# Mutating a minibinder against a Microcystis DjlA domain protein

The binder covers a mostly helical surface, with an adjoining loop, on a co-chaperone DjlA N-terminal domain-containing protein from Microcystis. This surface mixes acidic, polar and nonpolar side chains. Every structure and binding outcome here comes from computation, and none from measurement.

Target sequence: MNKFQAVFEILYILSLADGDVDKSEVEVILQVMNQNLDCIYFDPSDVIESINNLTGEGLMEELGTAVHGFKDTSTATERTTLMNCAVTLVLADGYITDVEKQLLHLIANTLNINLNRLLDKYA

Starting binder, 91 residues: MTRKERKKEFIELIRELLKAFEDPKAYEKLKKKLLKKFSNFSPEIQELIIEFYDKVYNSEEPLVGAGKFASILVKYQDDPEKLKEVLEKYR

Folding the sequences together gives this model.
């Protein structure tokens, strides 16, 4: 799995935890990737179709695959940057749901990032 | 306002902030939009909003600041006294 597909899958699956992800949120995910992770172009349409056909167990397996794929192709700085993108996108009205927090912990643990320390930047 | 509506508003504000980071015209356009949106609030609260907006733009981690700013505005946009209280923490 290439790095940009992995990043998009991580952010999209995390966003699905709060309900359906519409076109405008996809555009924001892509813009965040472009500005913060140097993703110039990525057409997500086939990836979205594939992810939307997955069940809860399949989603968790795909998330794990994407996070490991990203770990294998990224620097420590890029891993921290991804976590900042992920937390920012799920903030909404200032409260991260229990499900979103569980997913963030899974991602952070795999990437060797202290989630609690990172969340302190948003306090 | 429903949770779905707050999320949509939050995502749109993030989109506008991301544009503002790369384009001075987009930065000024969003600033005018914020002043118009909160024009019924006191000048003191409007000043606090713009001060925080400018701090996000100038911060070392603008994306983190964008999340904080957008979440605070979406959460407290209908409660001017609470919005004032929260924004004063970031002066």
């Amino acid at each position: 799995m290439n790095k940009f597909q992995a990043v998009f899958e991580i952010l999209y699956i995390l966003s699905l935890a709060d309900g359906d992800v519409d076109k405008s949120e996809v555009e924001v995910i892509l813009q965040v990737m472009n500005q913060n992770l140097d993703c110039i172009y990525f057409d997500p349409s086939d990836v979205i179709e594939s992810i939307n056909n997955l069940t809860g167990e399949g989603l968790m397996e795909e998330l794990g695959t994407a996070v490991h794929g990203f770990k294998d192709t990224s620097t420590a700085t890029e891993r921290t940057t991804l976590m900042n993108c992920a937390v920012t996108l799920v903030l909404a009205d200032g409260y991260i749901t229990d499900v979103e927090k569980q997913l963030l912990h899974l991602i952070a643990n795999t990437l060797n990032i202290n989630l609690n320390r990172l969340l302190d930047k948003y306090a | 306002m429903t949770r779905k509506e707050r999320k949509k508003e939050f995502i749109e504000l993030i989109r506008e902030l991301l544009k503002a980071f790369e384009d001075p015209k987009a930065y000024e356009k969003l600033k005018k939009k914020l002043l118009k949106k909160f024009s019924n609030f006191s000048p003191e609260i409007q000043e606090l909003i713009i001060e925080f907006y400018d701090k996000v733009y100038n911060s070392e981690e603008p994306l983190v600041g964008a999340g904080k700013f957008a979440s605070i505005l979406v959460k407290y946009q209908d409660d001017p006294e609470k919005l004032k209280e929260v924004l004063e923490k970031y002066r």

Binder helices 1 and 4 make most of the contacts. Mutations always refer to the binder, and each mutant is compared with the current lead, initially the starting design.

## F10D

Does F10D make the binder less sticky? Yes, far less, by prediction. In helix 1, F10 rests against target L91 and A92, whereas the mutant has no reliable docked structure. Aspartate probably suits this nonpolar patch poorly, being short and charged.

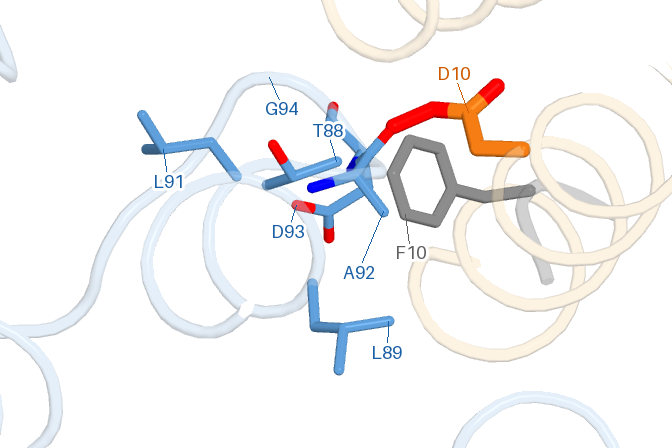
F10D near target L91 and A92, with the old side chain gray, the new one orange and target residues blue. Throughout, dashed lines are the polar contacts of just the one model drawn; the text follows the consensus of the predictions, so the two can differ.

## S71G/K75R

Is binding worse or better with S71G/K75R? Worse, as modelled. In helix 4, S71 leans on target L91, while glycine only grazes target D93 and G94. R75 meets target D93 as lysine did. The lost contact or glycine's flexibility could be responsible, but neither mutation is tested alone.

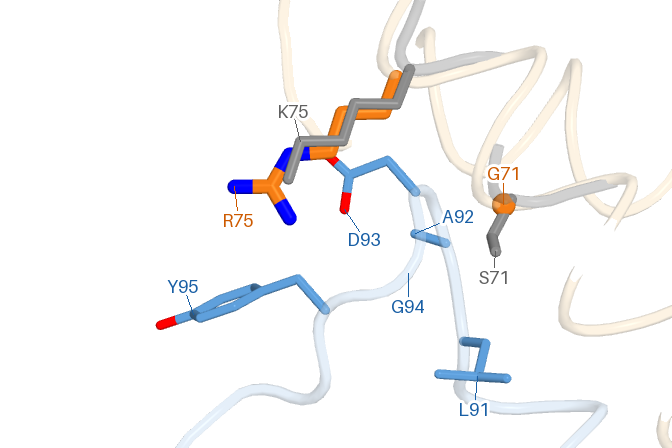
S71G/K75R beside target L91, D93 and G94.

## A26S/Y27H/G67P

Is A26S/Y27H/G67P worth making? Probably not; predicted binding falls sharply. No dependable complex emerges. A26 and Y27, in helix 2, have no steady target contact, and G67 only brushes target T88 and L91. Proline may distort helix 4, though the other mutations could also contribute.

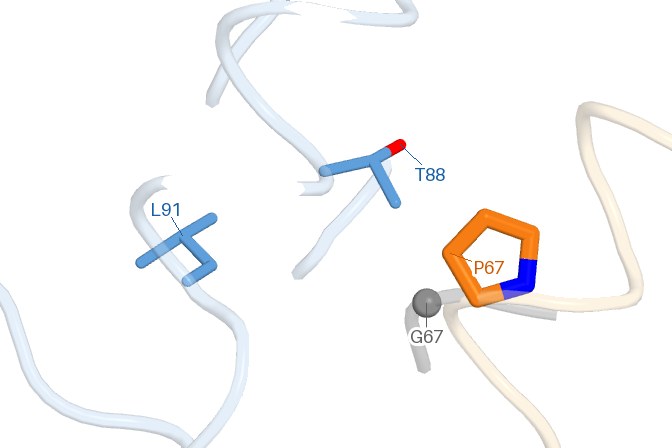
G67P near target T88 and L91.

## F21Q/K68I/Q77E

True or false: F21Q/K68I/Q77E binds less tightly than the current lead. True, the prediction says. Position 21 still skims target Q35, position 68 still meets target Y122, and loop position 77 stays off the interface. Elsewhere, binder L18 loses target V32, binder E61 stops resting on target K121, and binder L63 loses its backbone hydrogen bond to target T88. The interface seems to loosen, with no single mutation clearly responsible.

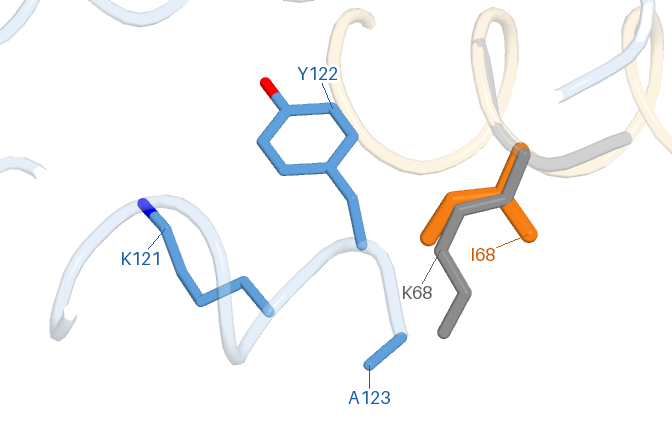
K68I beside target K121 and Y122.

## I14P/L63S

Does I14P/L63S hold the target as well as before? No, its predicted grip is much weaker. I14 lightly touches target V28 and T88, and L63 lies against target C85 and T88. The mutant finds no settled position. Proline could disrupt helix 1, and serine removes nonpolar bulk from helix 4.

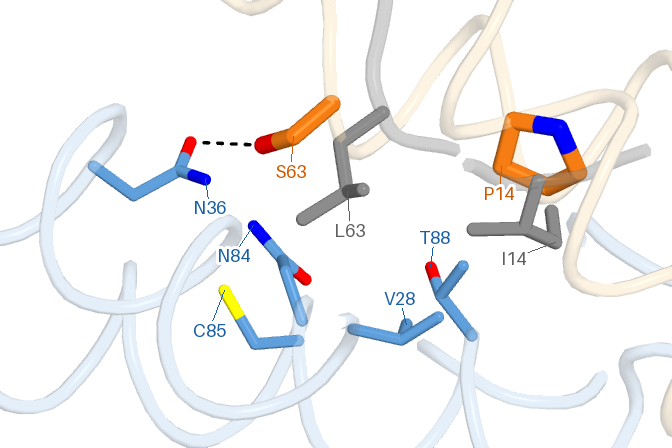
I14P/L63S near target V28, C85 and T88.

## L18A/E61K

With L18A/E61K, does the binder become less sticky? Yes, a large loss is predicted. L18, in helix 1, nestles among target Q31, V32 and Q35, while loop residue E61 forms a salt bridge with target K121. The mutant cannot be placed reliably. Alanine probably leaves a gap, and lysine may turn attraction into repulsion.

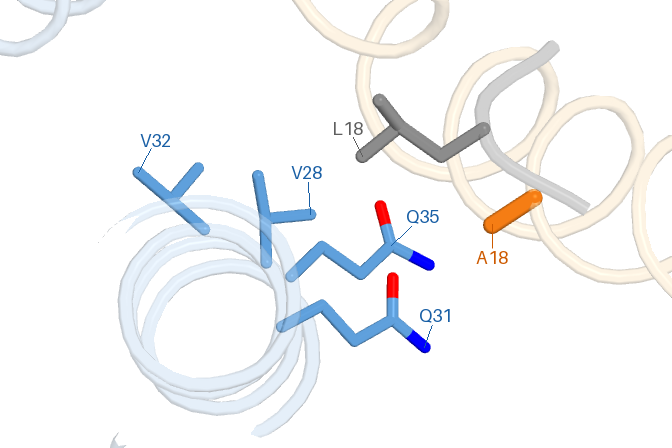
L18A facing target Q31, V32 and Q35.

## K7N/F10L/I11H

Is binding worse or better with K7N/F10L/I11H? Much worse, as computed. Along helix 1, K7's salt bridges with target D18 and E25 give way to a hydrogen bond with D18 and contact with target A92. L10 keeps target L91 but loses A92. H11 keeps target V28 and trades E25 for L89, hydrogen-bonding to its backbone. Binder L18 also stops nestling against target Q31 and Q35. The new contacts apparently cannot offset the losses.

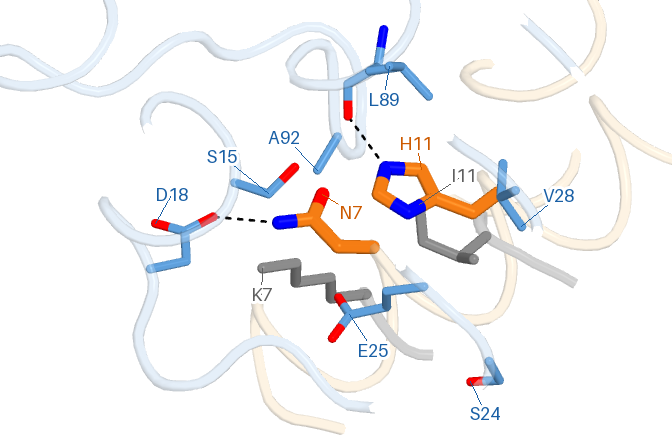
K7N/I11H near target D18, E25, V28 and L89.

## F21Y

Is F21Y worthwhile? Probably not; binding is predicted to fall. The faint contact between this helix 1 position and target Q35 disappears, and binder L18 again loses target V32. Both mutants that make position 21 more polar lose that contact, so phenylalanine may help position L18.

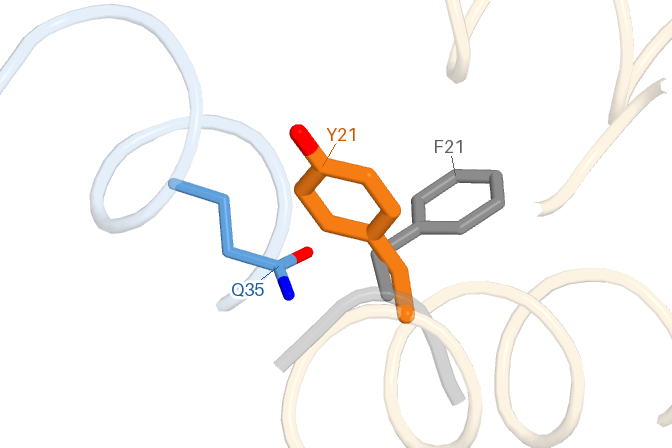
F21Y near target Q35.

## F52M

True or false: F52M weakens binding. True, in the model. Neither side chain at this helix 3 position steadily touches the target, so the contacts do not explain the loss.

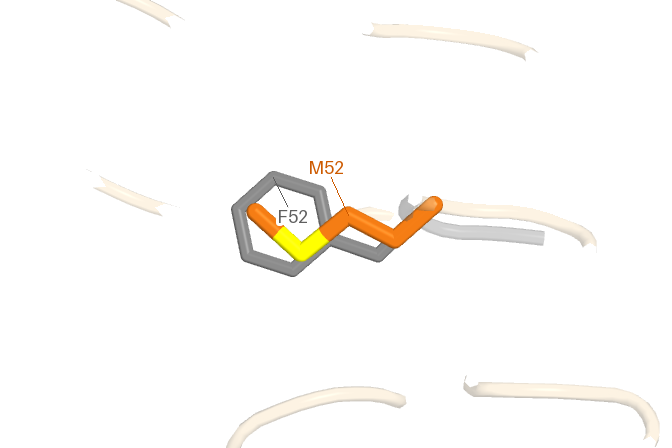
F52M, with no target residue close enough to draw.

## R15A/E22Y/E61K

Does R15A/E22Y/E61K hold on as well as the current lead? No, far less well, by prediction. In helix 1, R15 lies against target V28 and E22 against target Q35, but the mutant has no trustworthy binding arrangement. E61K again puts a positive charge opposite target K121. That makes it a suspect, although it is never tested alone.

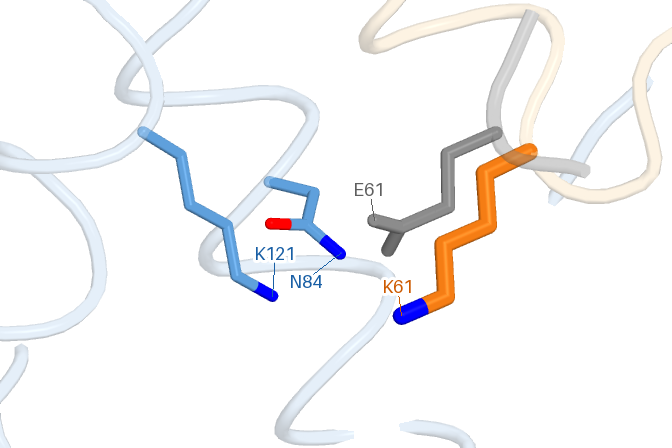
E61K near target N84 and K121.

## R3E/S71D

Does R3E/S71D make the binder less sticky? Yes, predicted binding drops steeply. The mutant does not dock convincingly. Glutamate replaces the helix 1 arginine that pairs with target D18, and aspartate replaces the serine against target L91. Either new negative charge could be unwelcome near this acidic part of the target.

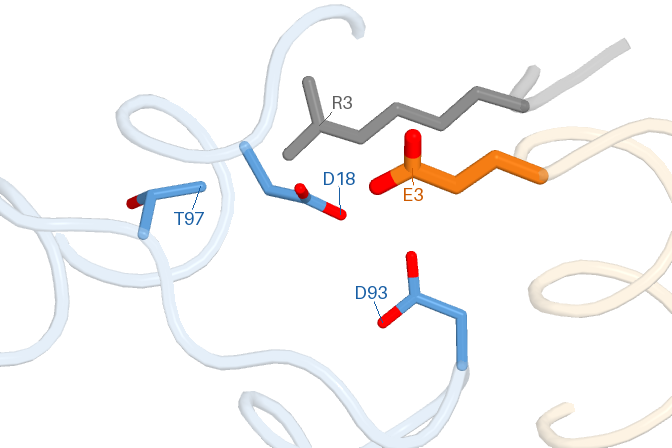
R3E near target D18 and D93.

## I11M

Is binding worse or better with I11M? Worse, the model suggests. Methionine keeps isoleucine's contacts with target E25 and V28 and also reaches target L89. The contacts do not explain the decline, and they show that touching more residues need not help.

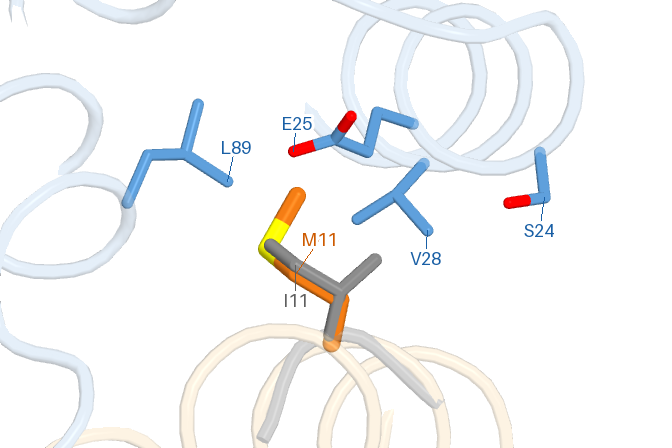
I11M among target E25, V28 and L89.

## F10E

Is F10E worth making? Probably not; a large fall in binding is expected. The ring against target L91 and A92 is gone, and no reliable complex remains. Glutamate reaches farther than aspartate yet fares similarly, suggesting that this patch needs a large, uncharged side chain.

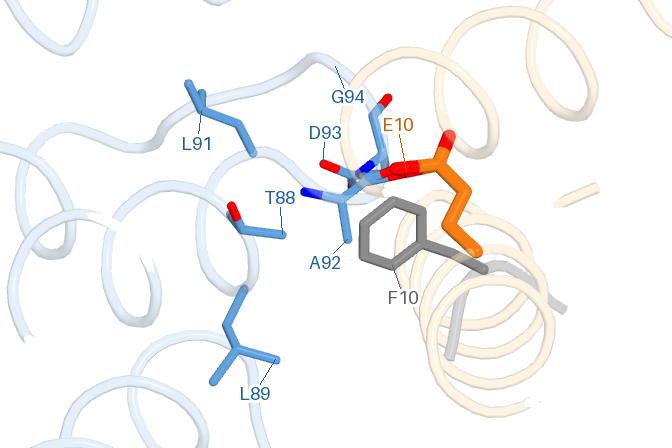
F10E near target L91 and A92.

## R3I

True or false: R3I binds less tightly than the current lead. True, and by a wide predicted margin. The salt bridge with target D18 vanishes, and isoleucine finds no steady contact. This single mutation suggests that arginine's charge and reach matter here.

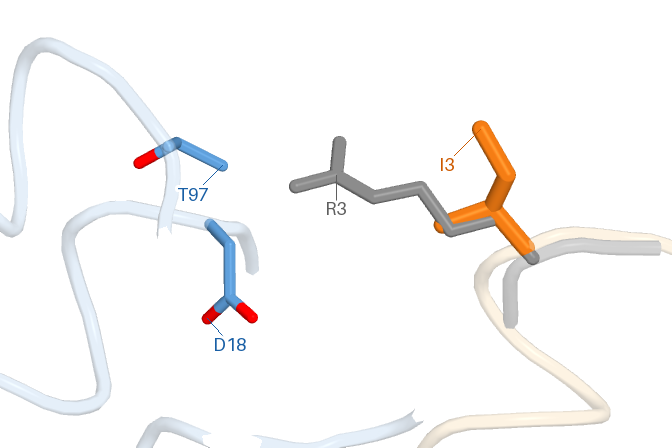
R3I near target D18 and T97.

## R6K/I14M

Does R6K/I14M hold the target as well as before? Yes, and even better, by prediction. K6 preserves arginine's salt bridge with target D93, and M14, like isoleucine, just brushes target V28 and T88. Binder E22 gains a hydrogen bond to target Q31, and binder K68 gains one to the backbone of target K121, while binder L63 loses its backbone bond to target T88. The benefit may come from a small shift in fit. Both helix 1 mutations carry forward into the current lead.

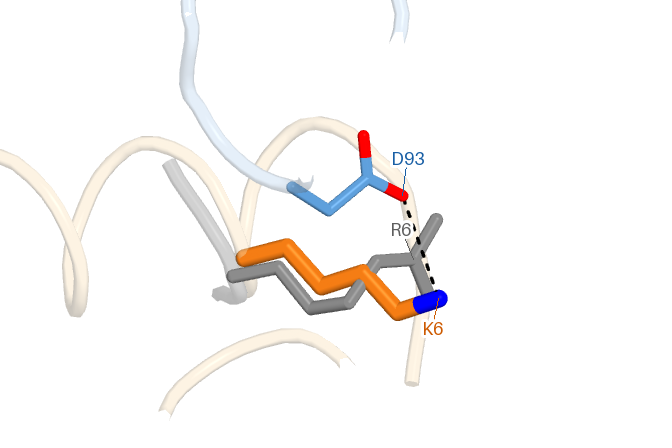
R6K beside target D93.

## F10Y

With F10Y, does the binder become less sticky? No, it is predicted to become stickier. Tyrosine keeps the ring against target L91 and A92, exchanges contact with target L89 for T88, and hydrogen-bonds to the T88 backbone. Its hydroxyl plausibly anchors the ring without sacrificing nonpolar surface. Nearby, binder R3 gains contact with target Y95 but loses a salt bridge with target D93. F10Y joins the current lead.

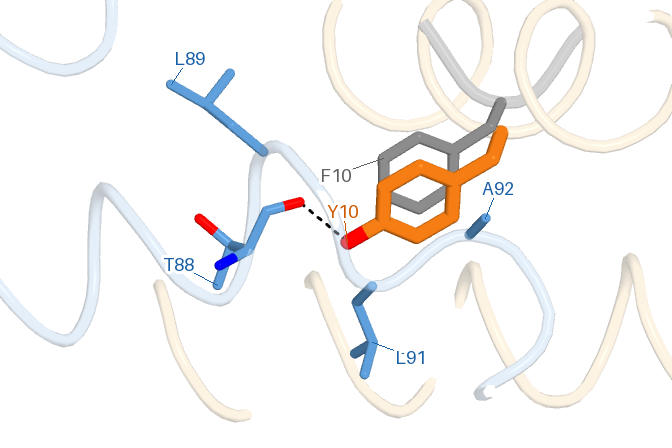
F10Y beside target T88, L91 and A92.

## E60D/L63I/A70L

Is binding worse or better with E60D/L63I/A70L? Better, as modelled. Loop position 60 stays off the target. In helix 4, I63 keeps target V32, C85 and T88, swaps N84 for N36, and restores the backbone hydrogen bond to T88. L70 grazes target A92, which alanine did not reach. Binder M14 settles against target V28 and T88, although binder S71 loses hydrogen bonds to the target's loop. Snugger nonpolar packing may explain the gain, but no mutation can claim it alone. All three carry forward.

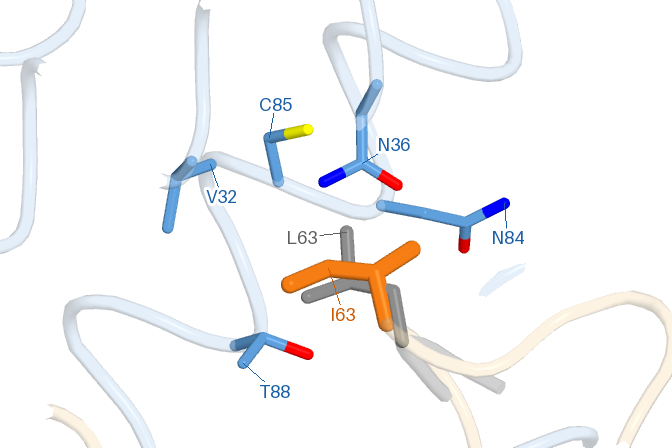
L63I among target V32, N36, C85 and T88.

## Y10F/V64L

Is Y10F/V64L worthwhile? Probably not; predicted binding falls a long way. F10 loses the hydrogen bond to target T88 and retains only target A92. In helix 4, L64 adds target L118 to valine's contacts with N84 and Y122. Binder M14 also slips off target T88. Losing the hydroxyl probably hurts, given the F10Y result, but the bulkier leucine may too.

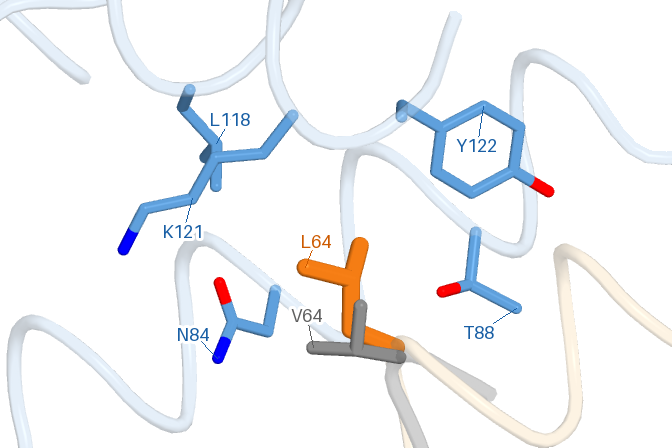
V64L near target N84, L118 and Y122.

## L70Q

True or false: L70Q loosens binding. True, and greatly, according to the prediction. Glutamine loses the light touch on target A92, and binder K75 shifts from target D93 to Y95. These small changes hardly explain so large a loss. Perhaps a polar side chain disturbs the packing around helix 4.

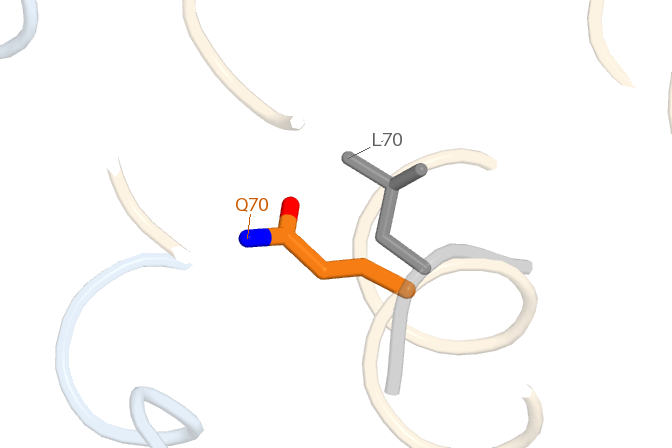
L70Q, with no target residue near enough to show.

## The resulting binder

The best design overall carries R6K/F10Y/I14M/E60D/L63I/A70L. Its predicted binding is far better than the starting design's, and its interface is modelled with confidence.

Final sequence: MTRKEKKKEYIELMRELLKAFEDPKAYEKLKKKLLKKFSNFSPEIQELIIEFYDKVYNSDEPIVGAGKFLSILVKYQDDPEKLKEVLEKYR

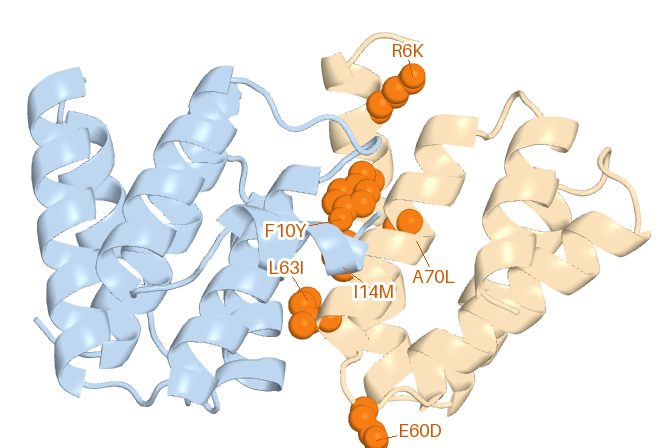
The final complex, with the target pale blue, the binder pale orange and side chains that differ from the start as orange spheres.

## What this target wants

The predictions favor positive side chains at the start of binder helix 1. R3 pairs with target D18 and E100, K7 with target D18 and E25, and K6 lies against target D93. Elsewhere the charges reverse, with binder E61 facing target K121.

In the center, they favor tyrosine at binder position 10, covering target L91 and A92 while bonding to the T88 backbone. Nonpolar binder residues I11, M14, L18, I63 and V64 surround it, with L70 near the interface. Binder E22 and K68 add hydrogen bonds at the edges, though most of these supporting positions are tested only in combination.

The predictions discourage acids at binder position 10, removal of R3 and glutamine at position 70. Less directly, they argue against prolines in the contact helices, lysine at position 61 and smaller side chains at 18 or 63. They also favor keeping binder F21 and F52, even though these make little or no contact with the target.